A binding site built largely from β-strands and lined with both aromatic and charged side chains poses a mixed chemical problem: a binder must cover the rings while finding partners for the polar groups it shields from water. The site examined here belonged to a GYF domain-containing protein from a Cloacimonadota bacterium, and the binder was a nanobody (VHH). All structures and outcomes were computed, so each shift in binding is a prediction rather than a measurement.

Target sequence: MSKWIYTKDGKNYGPMKVAKIAKAIFNSELELNDYILSAETQTWHKIKDIPEIMDIIHKPRRKHLFEDIDDSLLEEETED

Starting nanobody: QVQLVESGGGLVQVGGSLRLSCVVSGSISSNSVFGWYRQAPGKRREMVADINSGGSTDYAGSVKGRFTISRDNAKKTSYLQMNNVKPEDTGVYYCRLLSGGSYWGQGTQVTVSS

The predicted pose of the binder on its target:
């Protein structure tokens, strides 16, 4: 699936895969009531209504992927 | 070139009602979202309500049943009807538009007094 864009303080971040969105949530850069833009459809979606993202943030093993690792490793397309 | 202007703020007594308006100048995309947020002194800005282009709404728990968000697509306007207001509703109310980009108004003060 899909790449996403979010805005914060007037600056756009993305397009990025759901793993990087999940990292932003765990880092408190995004919250579940925030809207993000689908790069594929150009439509705004509330994070809590996006099943693919909600599935990732509830998986225990994903926690270690967010500890001081290079974000470029999360953009590998073979994971999708 | 998108600008948002809030109006309708002011002083309102506890249990009273107030209607806020947000008028957009410039173009609005067909899949836009209006949001209303508020910020009390010493607190972070919080979501109050939002409404998508299809009319689906969401509310903060603290205002559900008392506030109603609506939009008039022809007038490029969103409304926040505030009923049965409480002292906790005091703050600056901001309109937000998600329409290609993310845009904010300058805010309008609401003060609830006894």
């Amino acid at each position: 699936m899909s790449k996403w864009i979010y805005t914060k303080d007037g600056k756009n971040y993305g397009p990025m895969k759901v793993a990087k969105i999940a990292k932003a949530i765990f880092n408190s850069e995004l919250e579940l009531n925030d809207y993000i833009l689908s790069a594929e459809t150009q439509t705004w979606h509330k994070i809590k209504d996006i099943p693919e993202i909600m599935d990732i943030i509830h998986k225990p093993r994903r926690k270690h992927l967010f500890e001081d690792i290079d974000d470029s490793l999360l953009e590998e397309e073979t994971e999708d | 070139q998108v600008q948002l202007v809030e109006s309708g703020g002011g002083l309102v007594q506890v249990g009273g009602s107030l209607r806020l308006s947000c008028v957009v100048s410039g173009s609005i995309s067909s899949n836009s979202v209006f949001g209303w947020y508020r910020q009390a002194p010493g607190k972070r800005r919080e979501m109050v309500a939002d409404i998508n282009s299809g009319g689906s709404t969401d509310y903060a728990g603290s205002v559900k049943g008392r506030f109603t968000i609506s939009r008039d697509n022809a007038k490029k306007t969103s409304y926040l009807q505030m009923n049965n207001v409480k002292p906790e509703d005091t703050g600056v109310y901001y309109c937000r538009l998600l329409s290609g980009g993310s845009y904010w108004g300058q805010g309008t003060q609401v003060t609830v007094s006894s």

Residues were numbered sequentially along each chain, not by an antibody scheme. At the start, binder Val33 and Leu98 lay against target Tyr35, with Leu98 also reaching target Trp44, and binder Asn31 rested on target Thr43. Binder Asp50 packed against and hydrogen-bonded to Tyr35. Salt bridges joined binder Arg44 to target Glu31, Asp50 to target Lys46, and binder Asp58 to target Lys46 and Lys48. Each variant was made from, and compared with, the best nanobody so far, called the reference.

## Variant 1: position 96

With glutamine in place of Arg96, in CDR3, the nanobody was predicted to bind more weakly. The arginine had only grazed target Thr7, yet the variant could not be placed reliably on the target. So slight a contact did not explain the result, although the lost positive charge may have mattered. The starting design remained the reference.

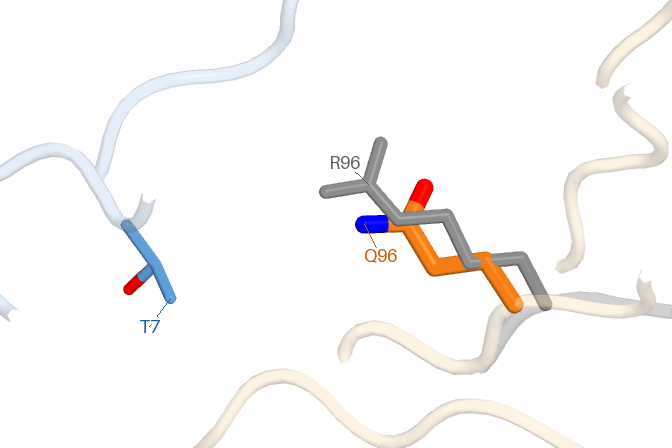
Glutamine (orange, the new side chain) in place of Arg96 (gray, the old), with target Thr7 in blue. Here and below, any dashes link polar atoms that lie close in one sampled model; a bond that most other predictions lack is treated as absent in the text.

## Variant 2: positions 98 and 99

Valine in place of Leu98, with threonine in place of Ser99, ranked far lower. In the reference CDR3, the leucine had covered target Tyr35 and Trp44 and the serine had brushed Trp44; the variant had no dependable binding mode. Valine's shorter reach, or the stiffness of adjacent β-branched residues, may have spoiled the fit against the rings.

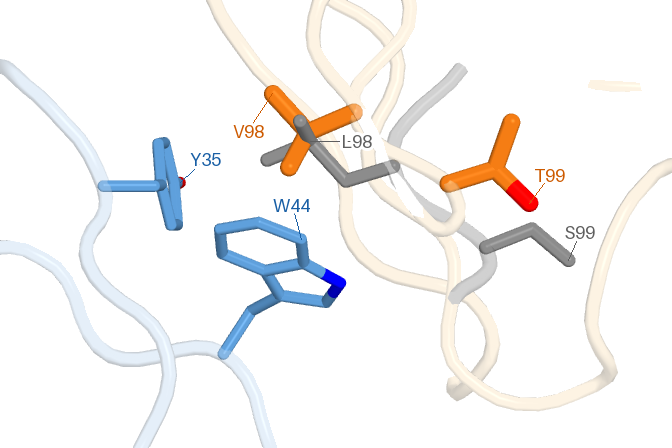
Valine in place of Leu98 and threonine in place of Ser99, with target Tyr35 and Trp44.

## Variant 3: positions 52 and 98

Aspartate in place of Asn52 and tyrosine in place of Leu98 gave a design predicted to bind far more tightly, which became the reference. Position 52, in CDR2, made no lasting target contact before or after. Tyr98 kept the packing against target Tyr35 and Trp44 and added a hydrogen bond to the Tyr35 backbone. Nearby, binder Arg96 gained a salt bridge with target Asp34, and binder Ser99 a backbone hydrogen bond to Trp44.

Tyrosine offers a flat ring for aromatic neighbours and a hydroxyl that can satisfy an exposed backbone group. It was therefore the likelier source of the gain, although the changes were not tested singly.

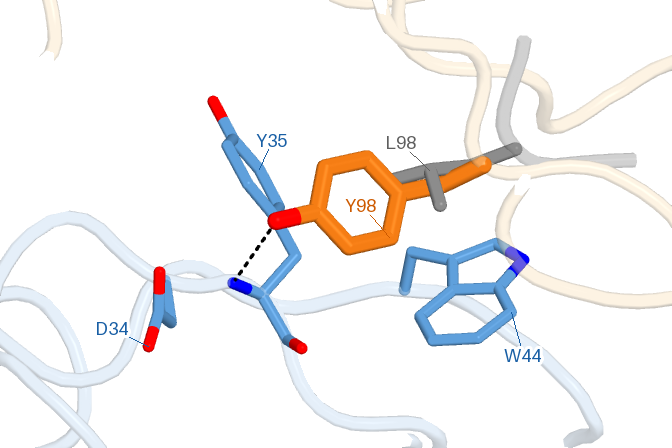
Tyrosine in place of Leu98, with target Asp34, Tyr35 and Trp44.

## Variant 4: positions 50 and 96

Serine in place of Asp50, with tyrosine in place of Arg96, was predicted to be very harmful. Asp50, in CDR2, had engaged target Tyr35 and Lys46, while Arg96 had paired with target Asp34. No trustworthy complex emerged for the variant. Neutral side chains cannot form salt bridges, which plausibly accounted for the loss, but the share of each change was unknown.

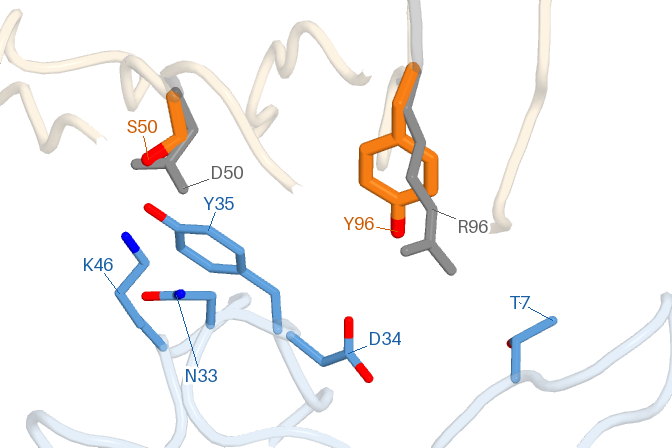
Serine in place of Asp50 and tyrosine in place of Arg96, overlaid on the reference pose, with target Asp34, Tyr35 and Lys46.

## Variant 5: positions 33 and 98

A variant with leucine in place of both Val33 and Tyr98 was predicted to bind much worse. Val33, in CDR1, had sat against target Tyr35, the residue whose backbone Tyr98 bonded. The new contacts were uncertain, but leucine at 98 has no hydroxyl for that bond, and the larger side chain at 33 may have crowded the target ring.

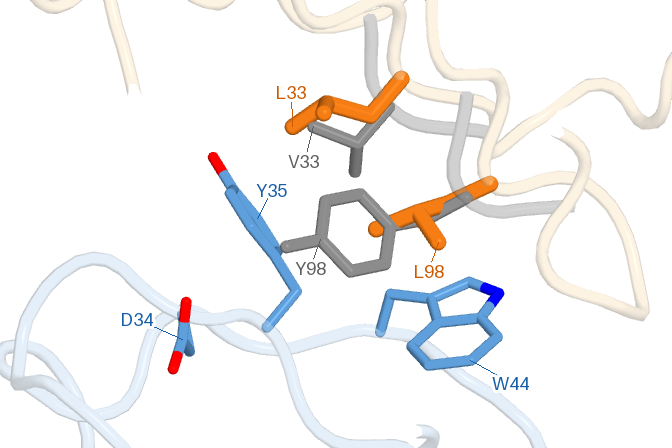
Leucine in place of Val33 and of Tyr98, with target Asp34, Tyr35 and Trp44.

## Variant 6: positions 50 and 101

Glycine in place of Asp50 and proline in place of Gly101 together ranked far lower, and left the nanobody's position on the target unresolved. Glycine removed the side chain that had held target Tyr35 and Lys46. Gly101 had only skimmed target Trp44, but proline restricts the backbone and could have reshaped CDR3. Either change could have been responsible.

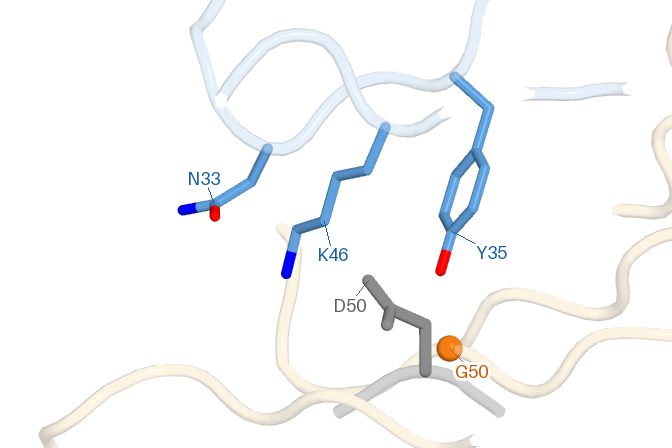
Glycine in place of Asp50, with target Asn33, Tyr35 and Lys46.

## Variant 7: positions 54 and 98

With arginine in place of Gly54 and leucine in place of Tyr98, predicted binding was much weaker. Neither residue at 54, in CDR2, engaged the target steadily. Leu98 still met target Tyr35 and Trp44, but without the hydrogen bond. Also lost were the Arg96 bridge to target Asp34, the Ser99 bond to Trp44, and the contact of framework Met47 with target Asn33. Because binder Asp52 was still present, the result supported the inference that tyrosine had driven the earlier gain.

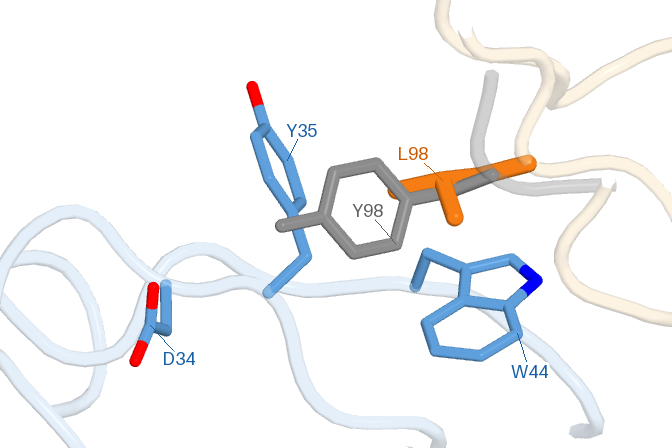
Leucine in place of Tyr98, with target Asp34, Tyr35 and Trp44.

## Variant 8: positions 98 and 99

Leucine in place of Tyr98, combined with aspartate in place of Ser99, was predicted to bind far worse. The original residues had hydrogen-bonded to target Tyr35 and Trp44, respectively, and no reliable arrangement was found without them. Losing the tyrosine may have been enough, so the variant said little about a negative charge at 99.

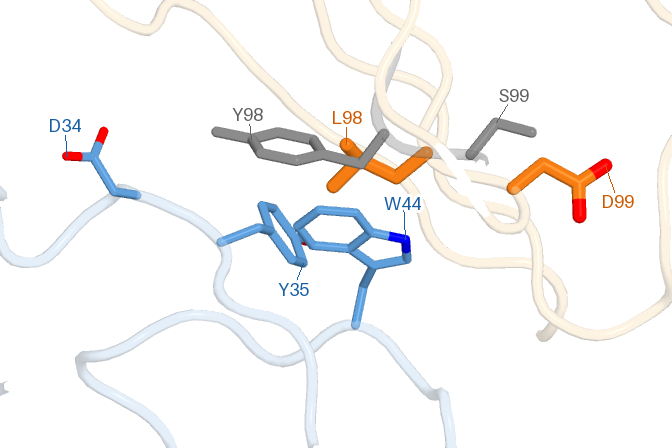
Leucine in place of Tyr98 and aspartate in place of Ser99, with target Asp34, Tyr35 and Trp44.

## Variant 9: positions 31 and 98

Glutamate in place of Asn31 and phenylalanine in place of Tyr98 were together predicted to be strongly harmful. Asn31, in CDR1, had rested on target Thr43; the variant's contacts could not be assigned. Phenylalanine keeps the ring but lacks the hydroxyl that can bond to the target Tyr35 backbone. This hinted that a ring alone was insufficient, although the new charge at 31 was another possible cause.

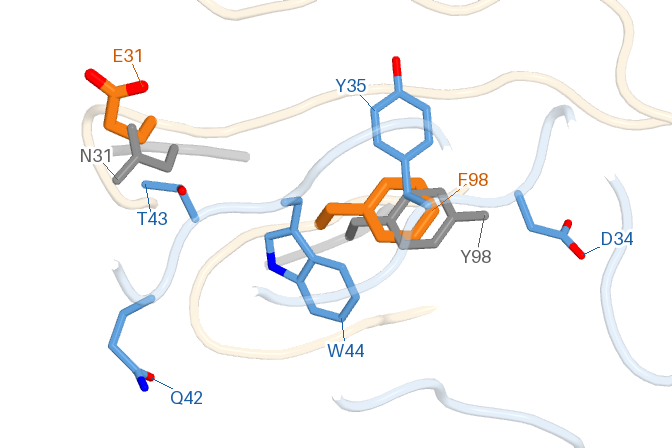
Glutamate in place of Asn31 and phenylalanine in place of Tyr98, with target Tyr35, Gln42, Thr43 and Trp44.

## Variant 10: positions 31 and 102

The design with isoleucine in place of Asn31 and asparagine in place of Ser102 ranked much lower. Position 31 still lay against target Thr43, and position 102, in CDR3, still lay against target Thr7. These unchanged contacts did not explain the drop.

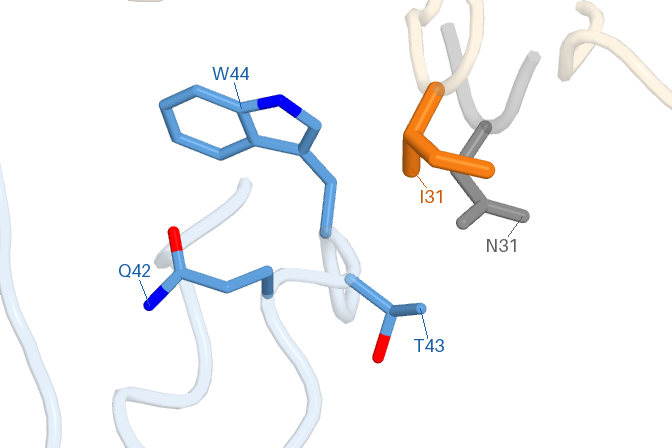
Isoleucine in place of Asn31, with target Gln42, Thr43 and Trp44.

## Variant 11: positions 96 and 98

Tyrosine in place of Arg96, with glutamate in place of Tyr98, was predicted to bind far more weakly, and gave no credible complex. The changes removed both the charged partner of target Asp34 and the ring that had covered target Tyr35 and Trp44. They also made CDR3 more negative, which Asp34 may have repelled.

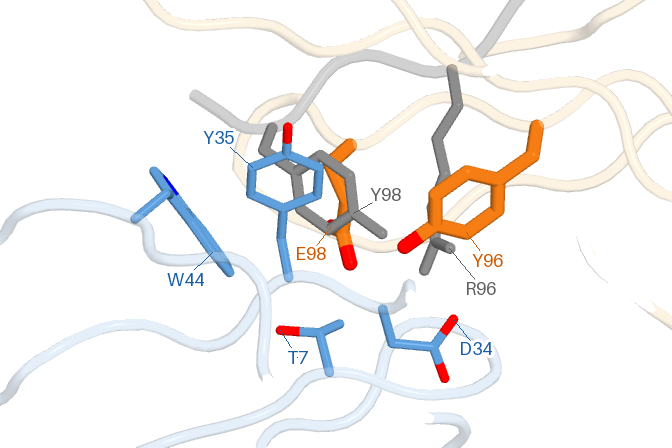
Tyrosine in place of Arg96 and glutamate in place of Tyr98, with target Thr7, Asp34, Tyr35 and Trp44.

## Variant 12: position 101

Methionine in place of Gly101 was predicted to be helpful, and this design succeeded variant 3 as the reference. Whereas glycine had hardly reached target Trp44, methionine settled against target Gly10. Binder Gly100 and Ser102 gained backbone hydrogen bonds to target Asn12 and Thr7, respectively, and Tyr98 extended its packing to Thr7. In exchange, Asn31 lost its packing against target Thr43, and Ser99 its bond to Trp44.

As the sole change, methionine could be credited with the gain. A target glycine leaves its backbone accessible, and a flexible nonpolar side chain lying over it may have drawn CDR3 toward the neighbouring strands.

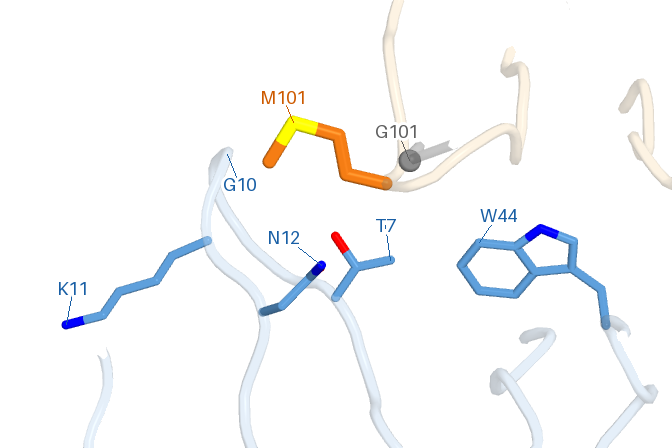
Methionine in place of Gly101, with target Thr7, Gly10, Lys11, Asn12 and Trp44.

## Variant 13: positions 31 and 34

With histidine in place of Asn31 and tyrosine in place of Phe34, the nanobody ranked higher, and both CDR1 changes entered the reference. Asn31 had by then been hydrogen-bonded to the backbone of target Gln42. His31 instead bonded to the backbone of target Trp44 and packed against Thr43 and Trp44. Its polar ring probably suited the spot by combining packing with hydrogen bonding. Position 34 had no persistent target contact in either form, though an indirect contribution remained possible.

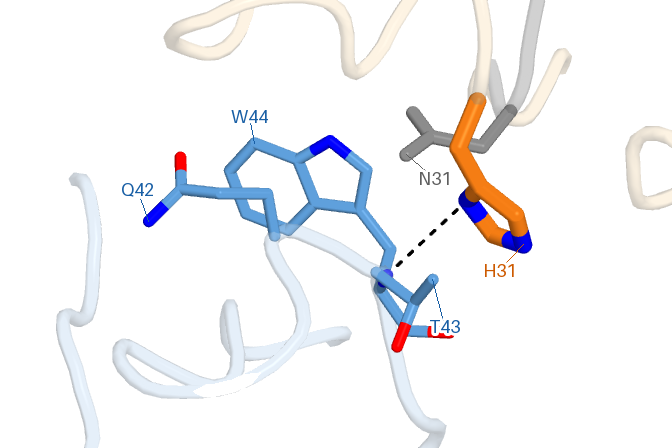
Histidine in place of Asn31, with target Gln42, Thr43 and Trp44.

## Variant 14: positions 58 and 98

Tryptophan in place of Asp58, with asparagine in place of Tyr98, was predicted to bind much worse, and its orientation on the target was uncertain. Asp58, in CDR2, had bridged target Lys46 and Lys48, a role that an uncharged ring cannot fill. Asparagine can hydrogen-bond but was probably too short to span target Thr7, Tyr35 and Trp44 as tyrosine had. The effects could not be separated.

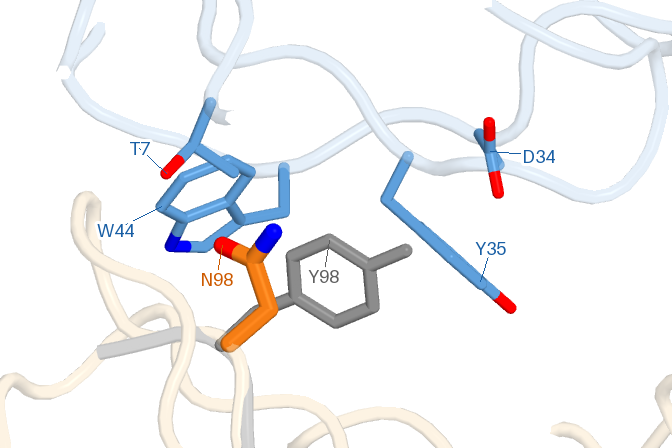
Asparagine in place of Tyr98, overlaid on the reference pose, with target Thr7, Asp34, Tyr35 and Trp44.

## Variant 15: positions 31 and 98

Asparagine in place of His31 and leucine in place of Tyr98 together ranked far lower. Asn31 retained only the contact with target Thr43, and Leu98 only the packing against target Tyr35 and Trp44; neither bonded to the target backbone. Binder Val33 parted from Trp44, Arg96 lost its bridge to target Asp34, and Gly100 lost its bond to target Asn12. Ser99 regained its backbone bond to Trp44, evidently without compensating. The two rings may thus have helped to position their neighbours.

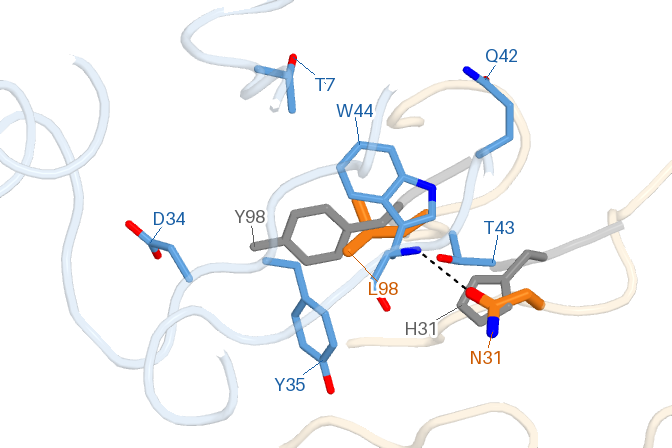
Asparagine in place of His31 and leucine in place of Tyr98, with target Asp34, Tyr35, Thr43 and Trp44.

## Variant 16: positions 98 and 100

Leucine in place of Tyr98, with serine in place of Gly100, was predicted to be very harmful. Leu98 stayed against target Tyr35 and Trp44 but gave up the Tyr35 backbone bond and the contact with target Thr7. Ser100 did not keep glycine's bond to target Asn12, perhaps because the loop needed a backbone shape that favors glycine. Binder His31 and Val33 also lost their hold on Trp44, while Ser99 bonded to it again.

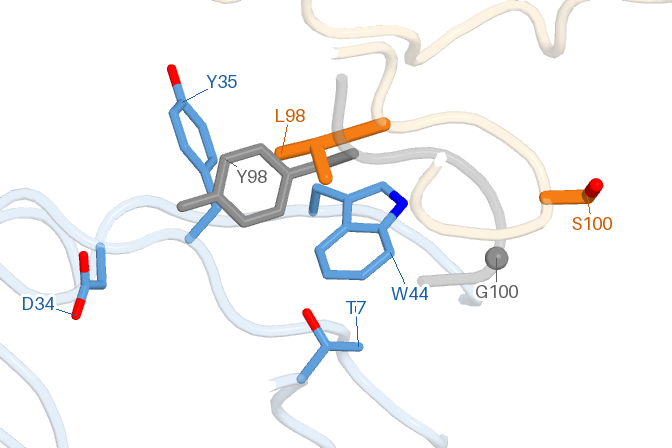
Leucine in place of Tyr98 and serine in place of Gly100, with target Thr7, Asp34, Tyr35 and Trp44.

## The final design

Variant 13 was the best overall and was predicted to bind far more tightly than the start. It carried His31, Tyr34, Asp52, Tyr98 and Met101, and its interface was modelled with confidence.

Final nanobody: QVQLVESGGGLVQVGGSLRLSCVVSGSISSHSVYGWYRQAPGKRREMVADIDSGGSTDYAGSVKGRFTISRDNAKKTSYLQMNNVKPEDTGVYYCRLYSGMSYWGQGTQVTVSS

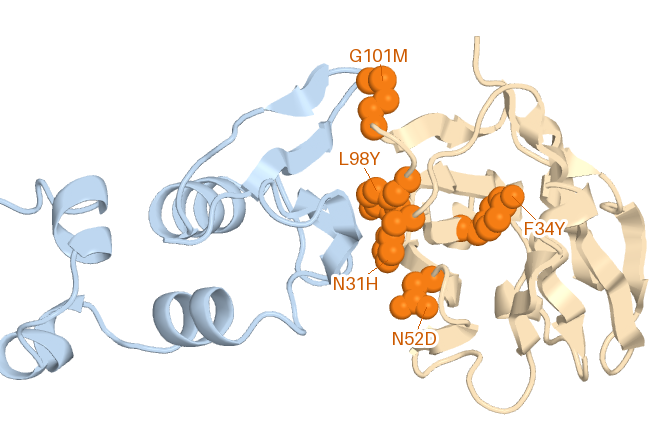
The final complex, with the target in pale blue, the nanobody in pale orange and side chains that differ from the start as orange spheres.

## What the target favored

The predictions favored rings that both pack and hydrogen-bond to the target backbone: tyrosine at binder position 98 for target Tyr35, and histidine at 31 for target Trp44. Methionine at 101, over target Gly10, was the only gain traced to a single change. Binder Val33 and Met47 supplied further packing, and Gly100 and Ser102 supplied backbone bonds. Charges in the best design were complementary, with binder Asp50 and Asp58 facing the target lysines, and binder Arg44 and Arg96 facing target Glu31 and Asp34.

The predictions disfavored every variant that replaced Tyr98, whether with leucine, phenylalanine, glutamate or asparagine, and every one that removed the charge at 50, 58 or 96. Of these losses, only that of Arg96 was tested alone, so the other cautions rested on paired changes. On that evidence, the favored binder kept its salt bridges and avoided trading its polar rings for side chains that only pack.